# Redesigning a nanobody against a mycobacterial PknH-like domain

Our target was a PknH-like extracellular domain-containing protein from Mycobacterium.

Target sequence: MASEPGDNNDHWVNQAVVSFPSAAKASSFVETTAGKWKNCAGKTVTVTNKSKTYRWTFAQVVGSPPRITMLETQEGAEGWECQRAMSVANNVIVDINSCGYHITDQGGALVDKIHKETKY

Starting nanobody, numbered sequentially along the chain: QVQLVESGGGLVQPGGSLRLSCAASGFTFSNYVTGWFRQDPGKEREFVAALSGSGDTTAYADSVKGRFTISRDNAKNTLYLQMNNPKPEDTAVYYCARGRPNSIFISPLDFDYWGQGTQVTVSS

The two are predicted to dock like this:
Amino acid sequence: MASEPGDNNDHWVNQAVVSFPSAAKASSFVETTAGKWKNCAGKTVTVTNKSKTYRWTFAQVVGSPPRITMLETQEGAEGWECQRAMSVANNVIVDINSCGYHITDQGGALVDKIHKETKY
Amino acid sequence: QVQLVESGGGLVQPGGSLRLSCAASGFTFSNYVTGWFRQDPGKEREFVAALSGSGDTTAYADSVKGRFTISRDNAKNTLYLQMNNPKPEDTAVYYCARGRPNSIFISPLDFDYWGQGTQVTVSS
Repeated sequence: MASEPGDNNDHWVNQAVVSFPSAAKASSFVETTAGKWKNCAGKTVTVTNKSKTYRWTFAQVVGSPPRITMLETQEGAEGWECQRAMSVANNVIVDINSCGYHITDQGGALVDKIHKETKY
Repeated sequence: QVQLVESGGGLVQPGGSLRLSCAASGFTFSNYVTGWFRQDPGKEREFVAALSGSGDTTAYADSVKGRFTISRDNAKNTLYLQMNNPKPEDTAVYYCARGRPNSIFISPLDFDYWGQGTQVTVSS
């Protein structure tokens, strides 16, 4: 994918790479995050911006620390979805939000690729 | 240090109203998504509502949409939740929460600080 977030009408990706003072602190962050995501599982949220209203439904959390993903589906948007994916290796967390019309595991795959190809 | 201090909780009758406040300090309040979560003892913390730093984007859980209104006063560094027509199932500890800085996107997944909470009890 050669586009930046918001540049591709078929895909949108946001990524963050965060280093922690220790592997233990990074692992603890992902553990805490998994709990936060589980609190949203199965729920629907209505987001409104400038009179435009969007509804998002959260799926279940897939996996468990050190690697979790979660799908959000936009209601009435012909299958537009976002996959949030987070994984920790050593003291580094990669956090991806990958959006598009045919999301399967693009976010998870990207997290895995970044960890594999980045020296820590 | 980031502080979020909730107030305004208490006992309310079904069909009445209650307004919660959250005083924010230790960060540039107007730059952050902020919102409300709630939790009963022994249950999962549940997203209630949030809005962007400017207030232009709002998000509501389905369970409160149309009954609760979130708002902010950036000059007073204060977040509000107006609770209209509360139901017994709205009984919970309500937490003010801080989300992402400099974002027009709101996701319940992105909140990183919570206050100590304020109890709301809706009589049955």

Every structure and binding outcome here was predicted by computer, and none was measured in an experiment.

## Round 1: Asn102Asp/Ser103Asp/Ile104Pro

We began in the binder's CDR3 loop, with three residues that had no lasting contact with the target. Given Asn102Asp/Ser103Asp/Ile104Pro, predicted binding rose, and this became the current lead.

The new residues made no lasting contact either, and the framework lost contacts with target Lys36 and Asn39. Proline may have stiffened the loop, but the contacts left the gain unexplained.

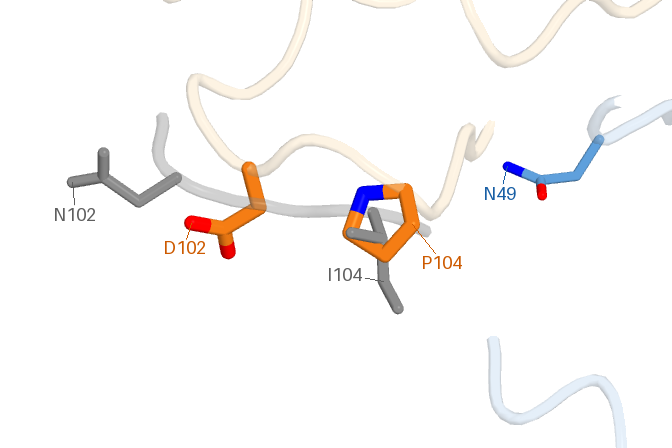
Ile104Pro and Asn102Asp beside target Asn49, with old side chains gray, new ones orange and target residues blue. The close-ups each come from a single predicted structure, whose polar contacts are dashed; the text counts only contacts that most of the models share.

## Round 2: Phe105Met/Pro108Val

Further along CDR3, Phe105 grazed target Met1 and Ser3, while Pro108 rested against target Cys40, Val45 and Phe58. Under Phe105Met/Pro108Val, the modelled interface became stronger, and both changes were kept.

Met105 lay against target Tyr54, Val108 retained target Cys40 and Phe58, and the framework gained contacts with target Asn39 and Lys43. Flexible methionine perhaps settled more easily than a rigid ring, although this round could not separate the two changes.

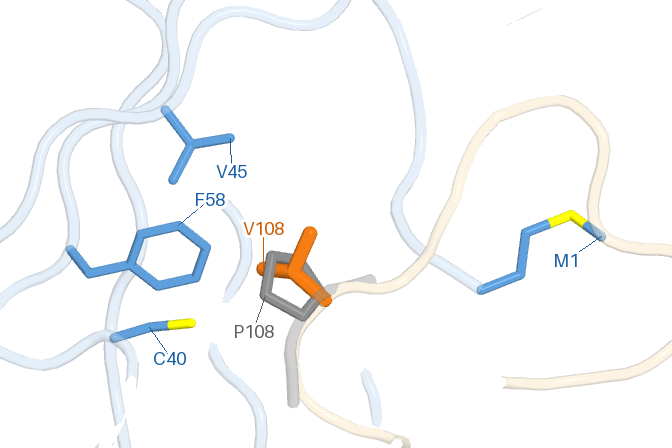
Pro108Val with target Met1, Cys40, Val45 and Phe58.

## Round 3: Asp112Trp

Asp112, late in CDR3, had no steady partner on the target. The prediction for Asp112Trp suggested far poorer binding, so the current lead stood.

The variant could not be placed reliably on the target, leaving no contacts to explain why tryptophan fared badly in this version of the loop.

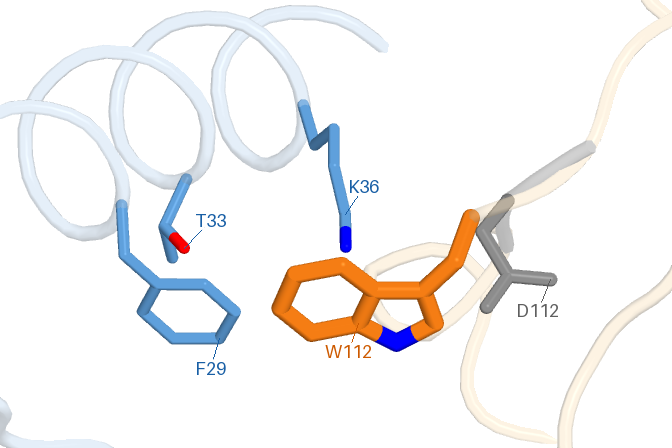
Asp112Trp laid onto the earlier pose, with target Phe29, Thr33 and Lys36.

## Round 4: Thr57Gln/Phe111Glu

Thr57 in CDR2 touched and hydrogen-bonded to target Asn49, and the backbone of Phe111 in CDR3 bonded to target Lys36. The computed verdict on Thr57Gln/Phe111Glu was strongly unfavorable, and the pair was dropped.

No dependable binding arrangement emerged. Lengthening a small polar residue or swapping an aromatic ring for a charge could each have been responsible.

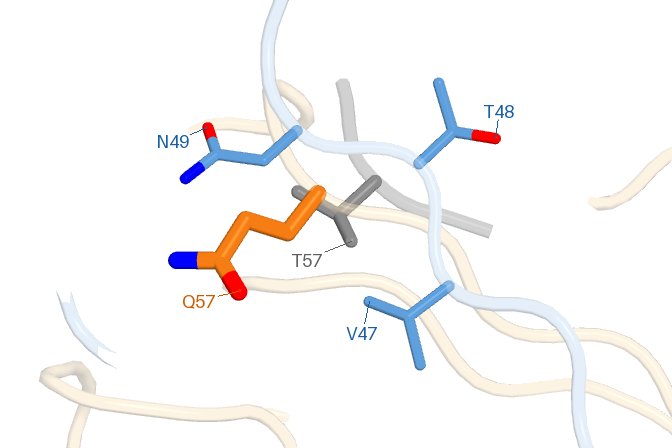
Thr57Gln with target Val47, Thr48 and Asn49.

## Round 5: Asp110Ala/Asp112Trp

In CDR3, Asp110 formed a salt bridge with target Arg84, while Asp112 still lacked a partner. With Asp110Ala/Asp112Trp, predicted binding rose, and the pair joined the current lead.

The binder shifted. Ala110 only brushed target Arg84, and Trp112 settled against target Val18, Phe20, Phe29, Met86 and Asp95, a mostly hydrophobic patch suited to a broad ring. Framework Glu44 met target Gly35 and Asn39, while the framework contacts from round 2 disappeared.

Notice that only Ala110 distinguished this variant from round 3. Removing that aspartate, salt bridge and all, probably freed the loop to seat the tryptophan.

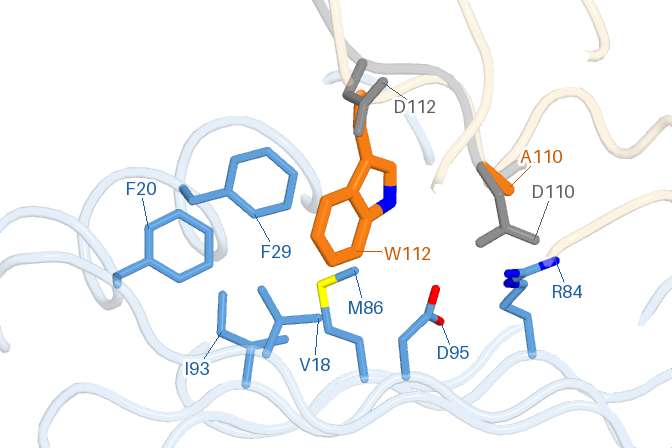
Asp110Ala/Asp112Trp, the old binder laid onto the new pose, with target Val18, Phe20, Phe29, Arg84 and Met86.

## Round 6: Arg100Lys/Leu109Ile

Arg100 in CDR3 hydrogen-bonded to target Asn14, touched Ala16 and formed a salt bridge with Asp95. The binder's Leu109 nestled among target Trp37, Cys40, Phe58, Met70 and Arg84. Under Arg100Lys/Leu109Ile, the predicted interface became much weaker, and neither change was kept.

Both new residues reproduced the old contacts, so these offered little explanation, though binder Glu44 lost a hydrogen bond to target Asn39. Exact shape may have mattered: lysine lacks arginine's flat, branched head, and isoleucine branches closer to the backbone than leucine.

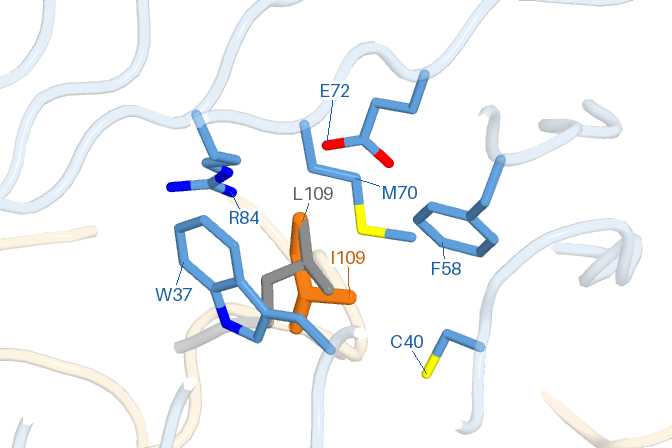
Leu109Ile with target Trp37, Cys40, Phe58, Met70, Glu72 and Arg84.

## Round 7: Asp56Thr/Leu109Ile

Asp56 in CDR2 shared a backbone hydrogen bond with target Lys50, and binder Leu109 occupied its largely hydrophobic pocket. Modelling Asp56Thr/Leu109Ile suggested far poorer binding, leaving the current lead in place.

The binder's position was uncertain. Isoleucine had now appeared in two large losses, which made it a suspect, but each time it had company.

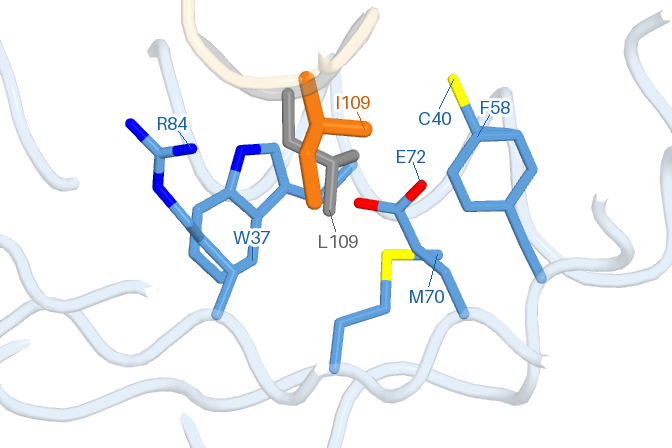
Leu109Ile among target Trp37, Cys40, Phe58 and Met70.

## Round 8: Asp103His/Leu109Asp

By now, Asp103 in CDR3 had a salt bridge with target Arg84, which also bordered binder Leu109. The predicted effect of Asp103His/Leu109Asp was strongly unfavorable, and both were discarded.

There was no trustworthy complex to inspect. Burying a charge among hydrophobic residues is usually costly, and giving up the salt bridge may have added to that.

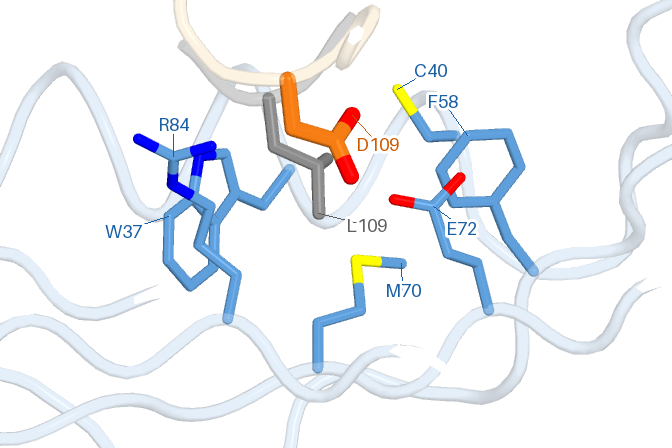
Leu109Asp laid onto the earlier pose, with target Trp37, Phe58, Met70 and Arg84.

## Round 9: Leu109Gly/Trp112Phe

The binder's Leu109 and Trp112 covered the hydrophobic sites around target Phe58 and Phe20, respectively. Given Leu109Gly/Trp112Phe, predicted binding dropped sharply, and the current lead stayed.

Gly109 merely skimmed target Arg84. Phe112 kept target Val18, Phe20 and Phe29 but no longer reached Met86 or Asp95. Both sites were probably underfilled, though we could not apportion the loss.

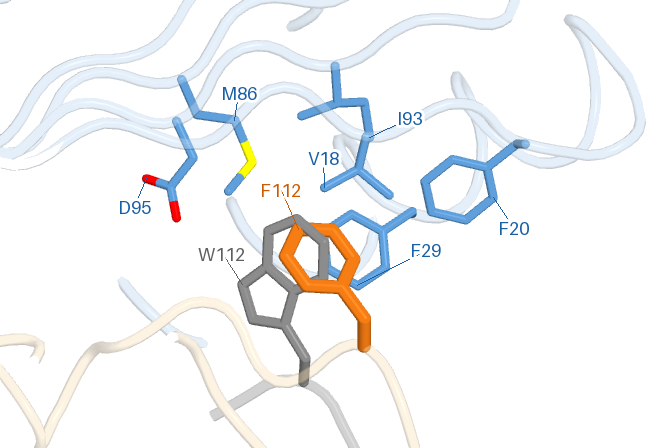
Trp112Phe with target Val18, Phe20, Phe29, Met86, Ile93 and Asp95.

## Round 10: Ala110Gln/Trp112Arg

The binder's Ala110 hardly met target Arg84, while its Trp112 lay across the hydrophobic patch. Under Ala110Gln/Trp112Arg, the modelled interface became much weaker, and the pair was set aside.

The binder sat differently, with Gln110 touching target Ala16 and bonding to the backbone of target Asp95. Arg112 bonded to the backbone of target Gln15, its charge presumably a poor match for the patch that tryptophan had covered.

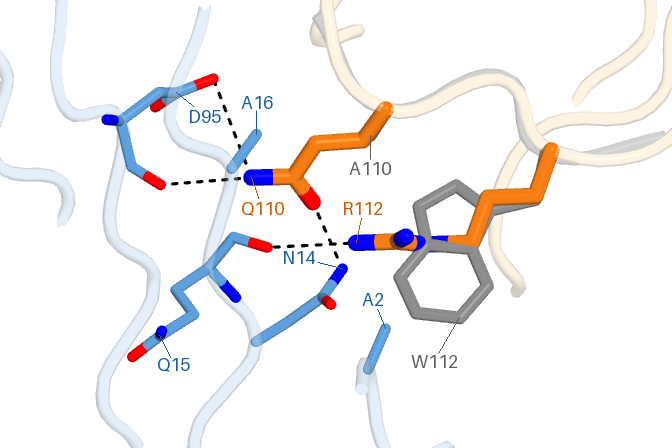
Ala110Gln/Trp112Arg, the old binder laid onto the new pose, with target Asn14, Gln15, Ala16 and Asp95.

## Round 11: Asp56Asn/Trp112Phe

The binder's Asp56 paired with the backbone of target Lys50, and its Trp112 touched target Phe20, Met86 and their neighbors. The prediction for Asp56Asn/Trp112Phe suggested far poorer binding, so neither went forward.

The variant found no reliable placement. As in round 9, the smaller ring may have covered too little, but a second change again clouded the reading.

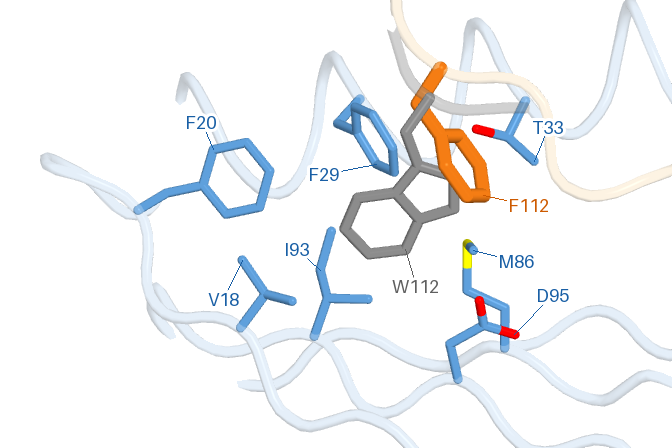
Trp112Phe with target Val18, Phe20, Phe29, Thr33 and Met86.

## Round 12: Met105Phe

Met105 in CDR3 now leaned on target Trp12. Met105Phe restored the starting residue, and the computed call was unfavorable, so methionine stayed.

Phe105 touched target Ser3, Trp12 and Cys82, while binder Glu44 lost its hydrogen bond to target Asn39. Despite touching more residues, the rigid ring may have fitted less comfortably than a flexible chain.

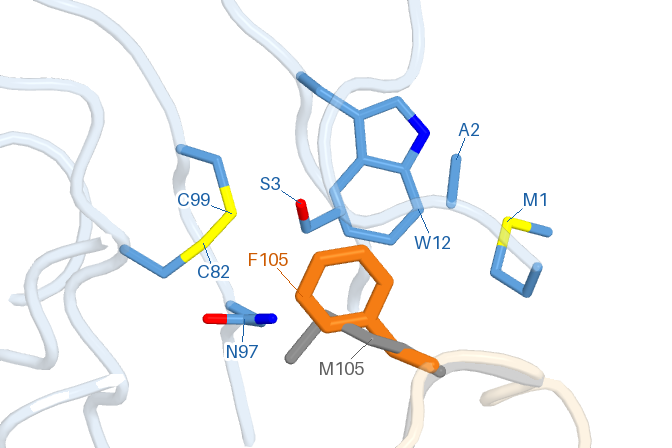
Met105Phe with target Ser3, Trp12 and Cys82.

## Round 13: Arg100His

The binder's Arg100 engaged target Asn14, Ala16 and Asp95, despite the nearby positive charge of target Arg84. With Arg100His, predicted binding dropped steeply, and arginine was retained.

His100 held no lasting contact. Shorter and mostly uncharged, histidine probably could neither reach target Asp95 nor replace the salt bridge.

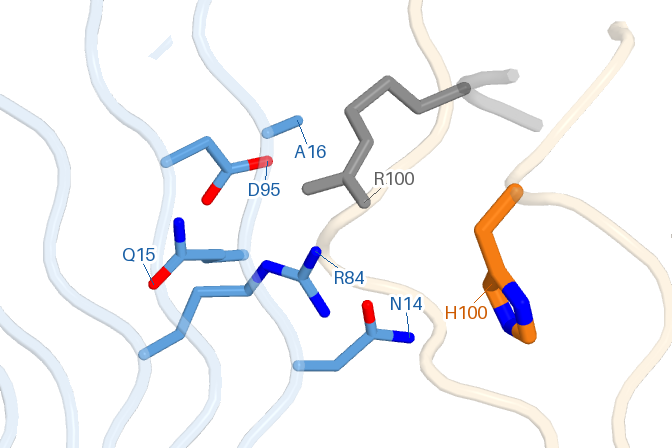
Arg100His with target Asn14, Gln15, Ala16, Arg84 and Asp95.

## Round 14: Val108Pro

Val108 in CDR3 now touched only target Phe58. Under Val108Pro, another return to a starting residue, the predicted interface became stronger, and this became the current lead.

Pro108 contacted target Cys40, Val45 and Phe58. Binder Pro104 took over from Met105 against target Trp12, and binder Trp112 reached target Ile93. Proline's ring likely both filled its site and braced the loop. Together with round 12, this suggested that methionine had driven the gain in round 2.

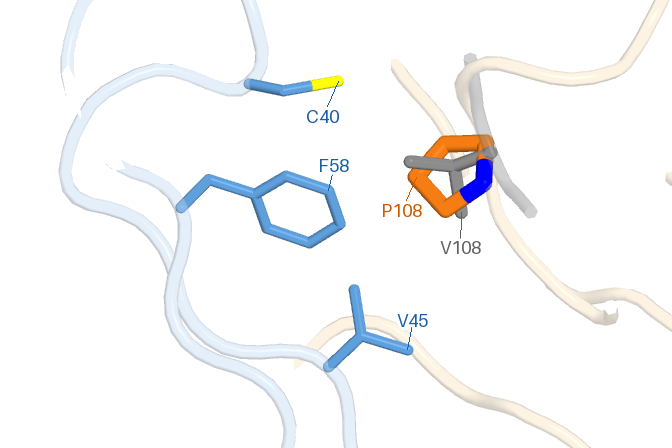
Val108Pro with target Cys40, Val45 and Phe58.

## Round 15: Ala59Lys

Ala59 in CDR2 sat against Val47, on a target strand. Modelling Ala59Lys suggested far poorer binding, and alanine was kept.

No convincing complex formed in the model. The binder's flanking Thr58 and Tyr60 paired backbone to backbone with that strand, so a long, charged side chain may have disrupted a close fit.

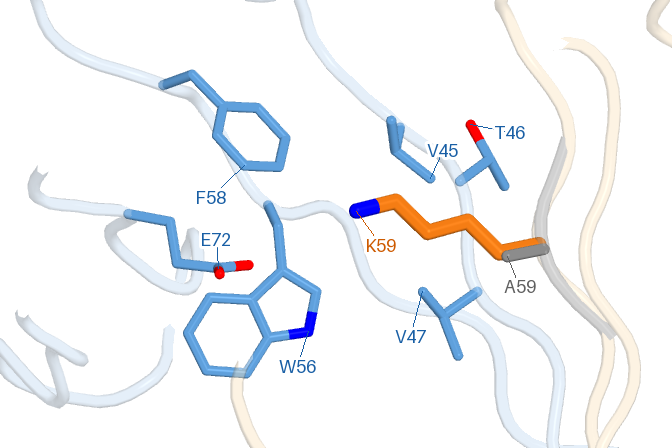
Ala59Lys laid onto the earlier pose, with target Val45, Val47, Trp56 and Phe58.

## What this target wants from a binder

The best design came from round 14 and was predicted to bind far better than the start, with a confidently modelled interface. It carried Asn102Asp/Ser103Asp/Ile104Pro/Phe105Met/Asp110Ala/Asp112Trp.

Final sequence: QVQLVESGGGLVQPGGSLRLSCAASGFTFSNYVTGWFRQDPGKEREFVAALSGSGDTTAYADSVKGRFTISRDNAKNTLYLQMNNPKPEDTAVYYCARGRPDDPMISPLAFWYWGQGTQVTVSS

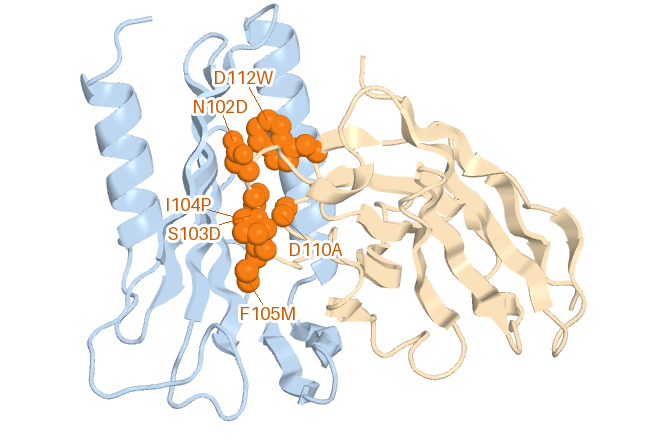
The final complex, with the target pale blue, the binder pale orange and side chains that differ from the start as orange spheres.

The predictions favored a CDR3 with two hydrophobic anchors: Leu109 in the pocket around target Trp37 and Phe58, and Trp112 on the patch around target Phe20, provided alanine replaced aspartate at binder position 110. Around these, they favored rigid Pro108, flexible Met105, and two charge pairs, Arg100 with target Asp95 and Asp103 with target Arg84. A small Ala59 suited the backbone pairing alongside target Thr46 and Thr48.

They argued against binder His100, Lys59 and, less severely, Phe105. Every replacement of Leu109 or Trp112 also fared much worse, even a conservative one, as did changes at binder positions 56, 57 and 111, although all of these came with a second change.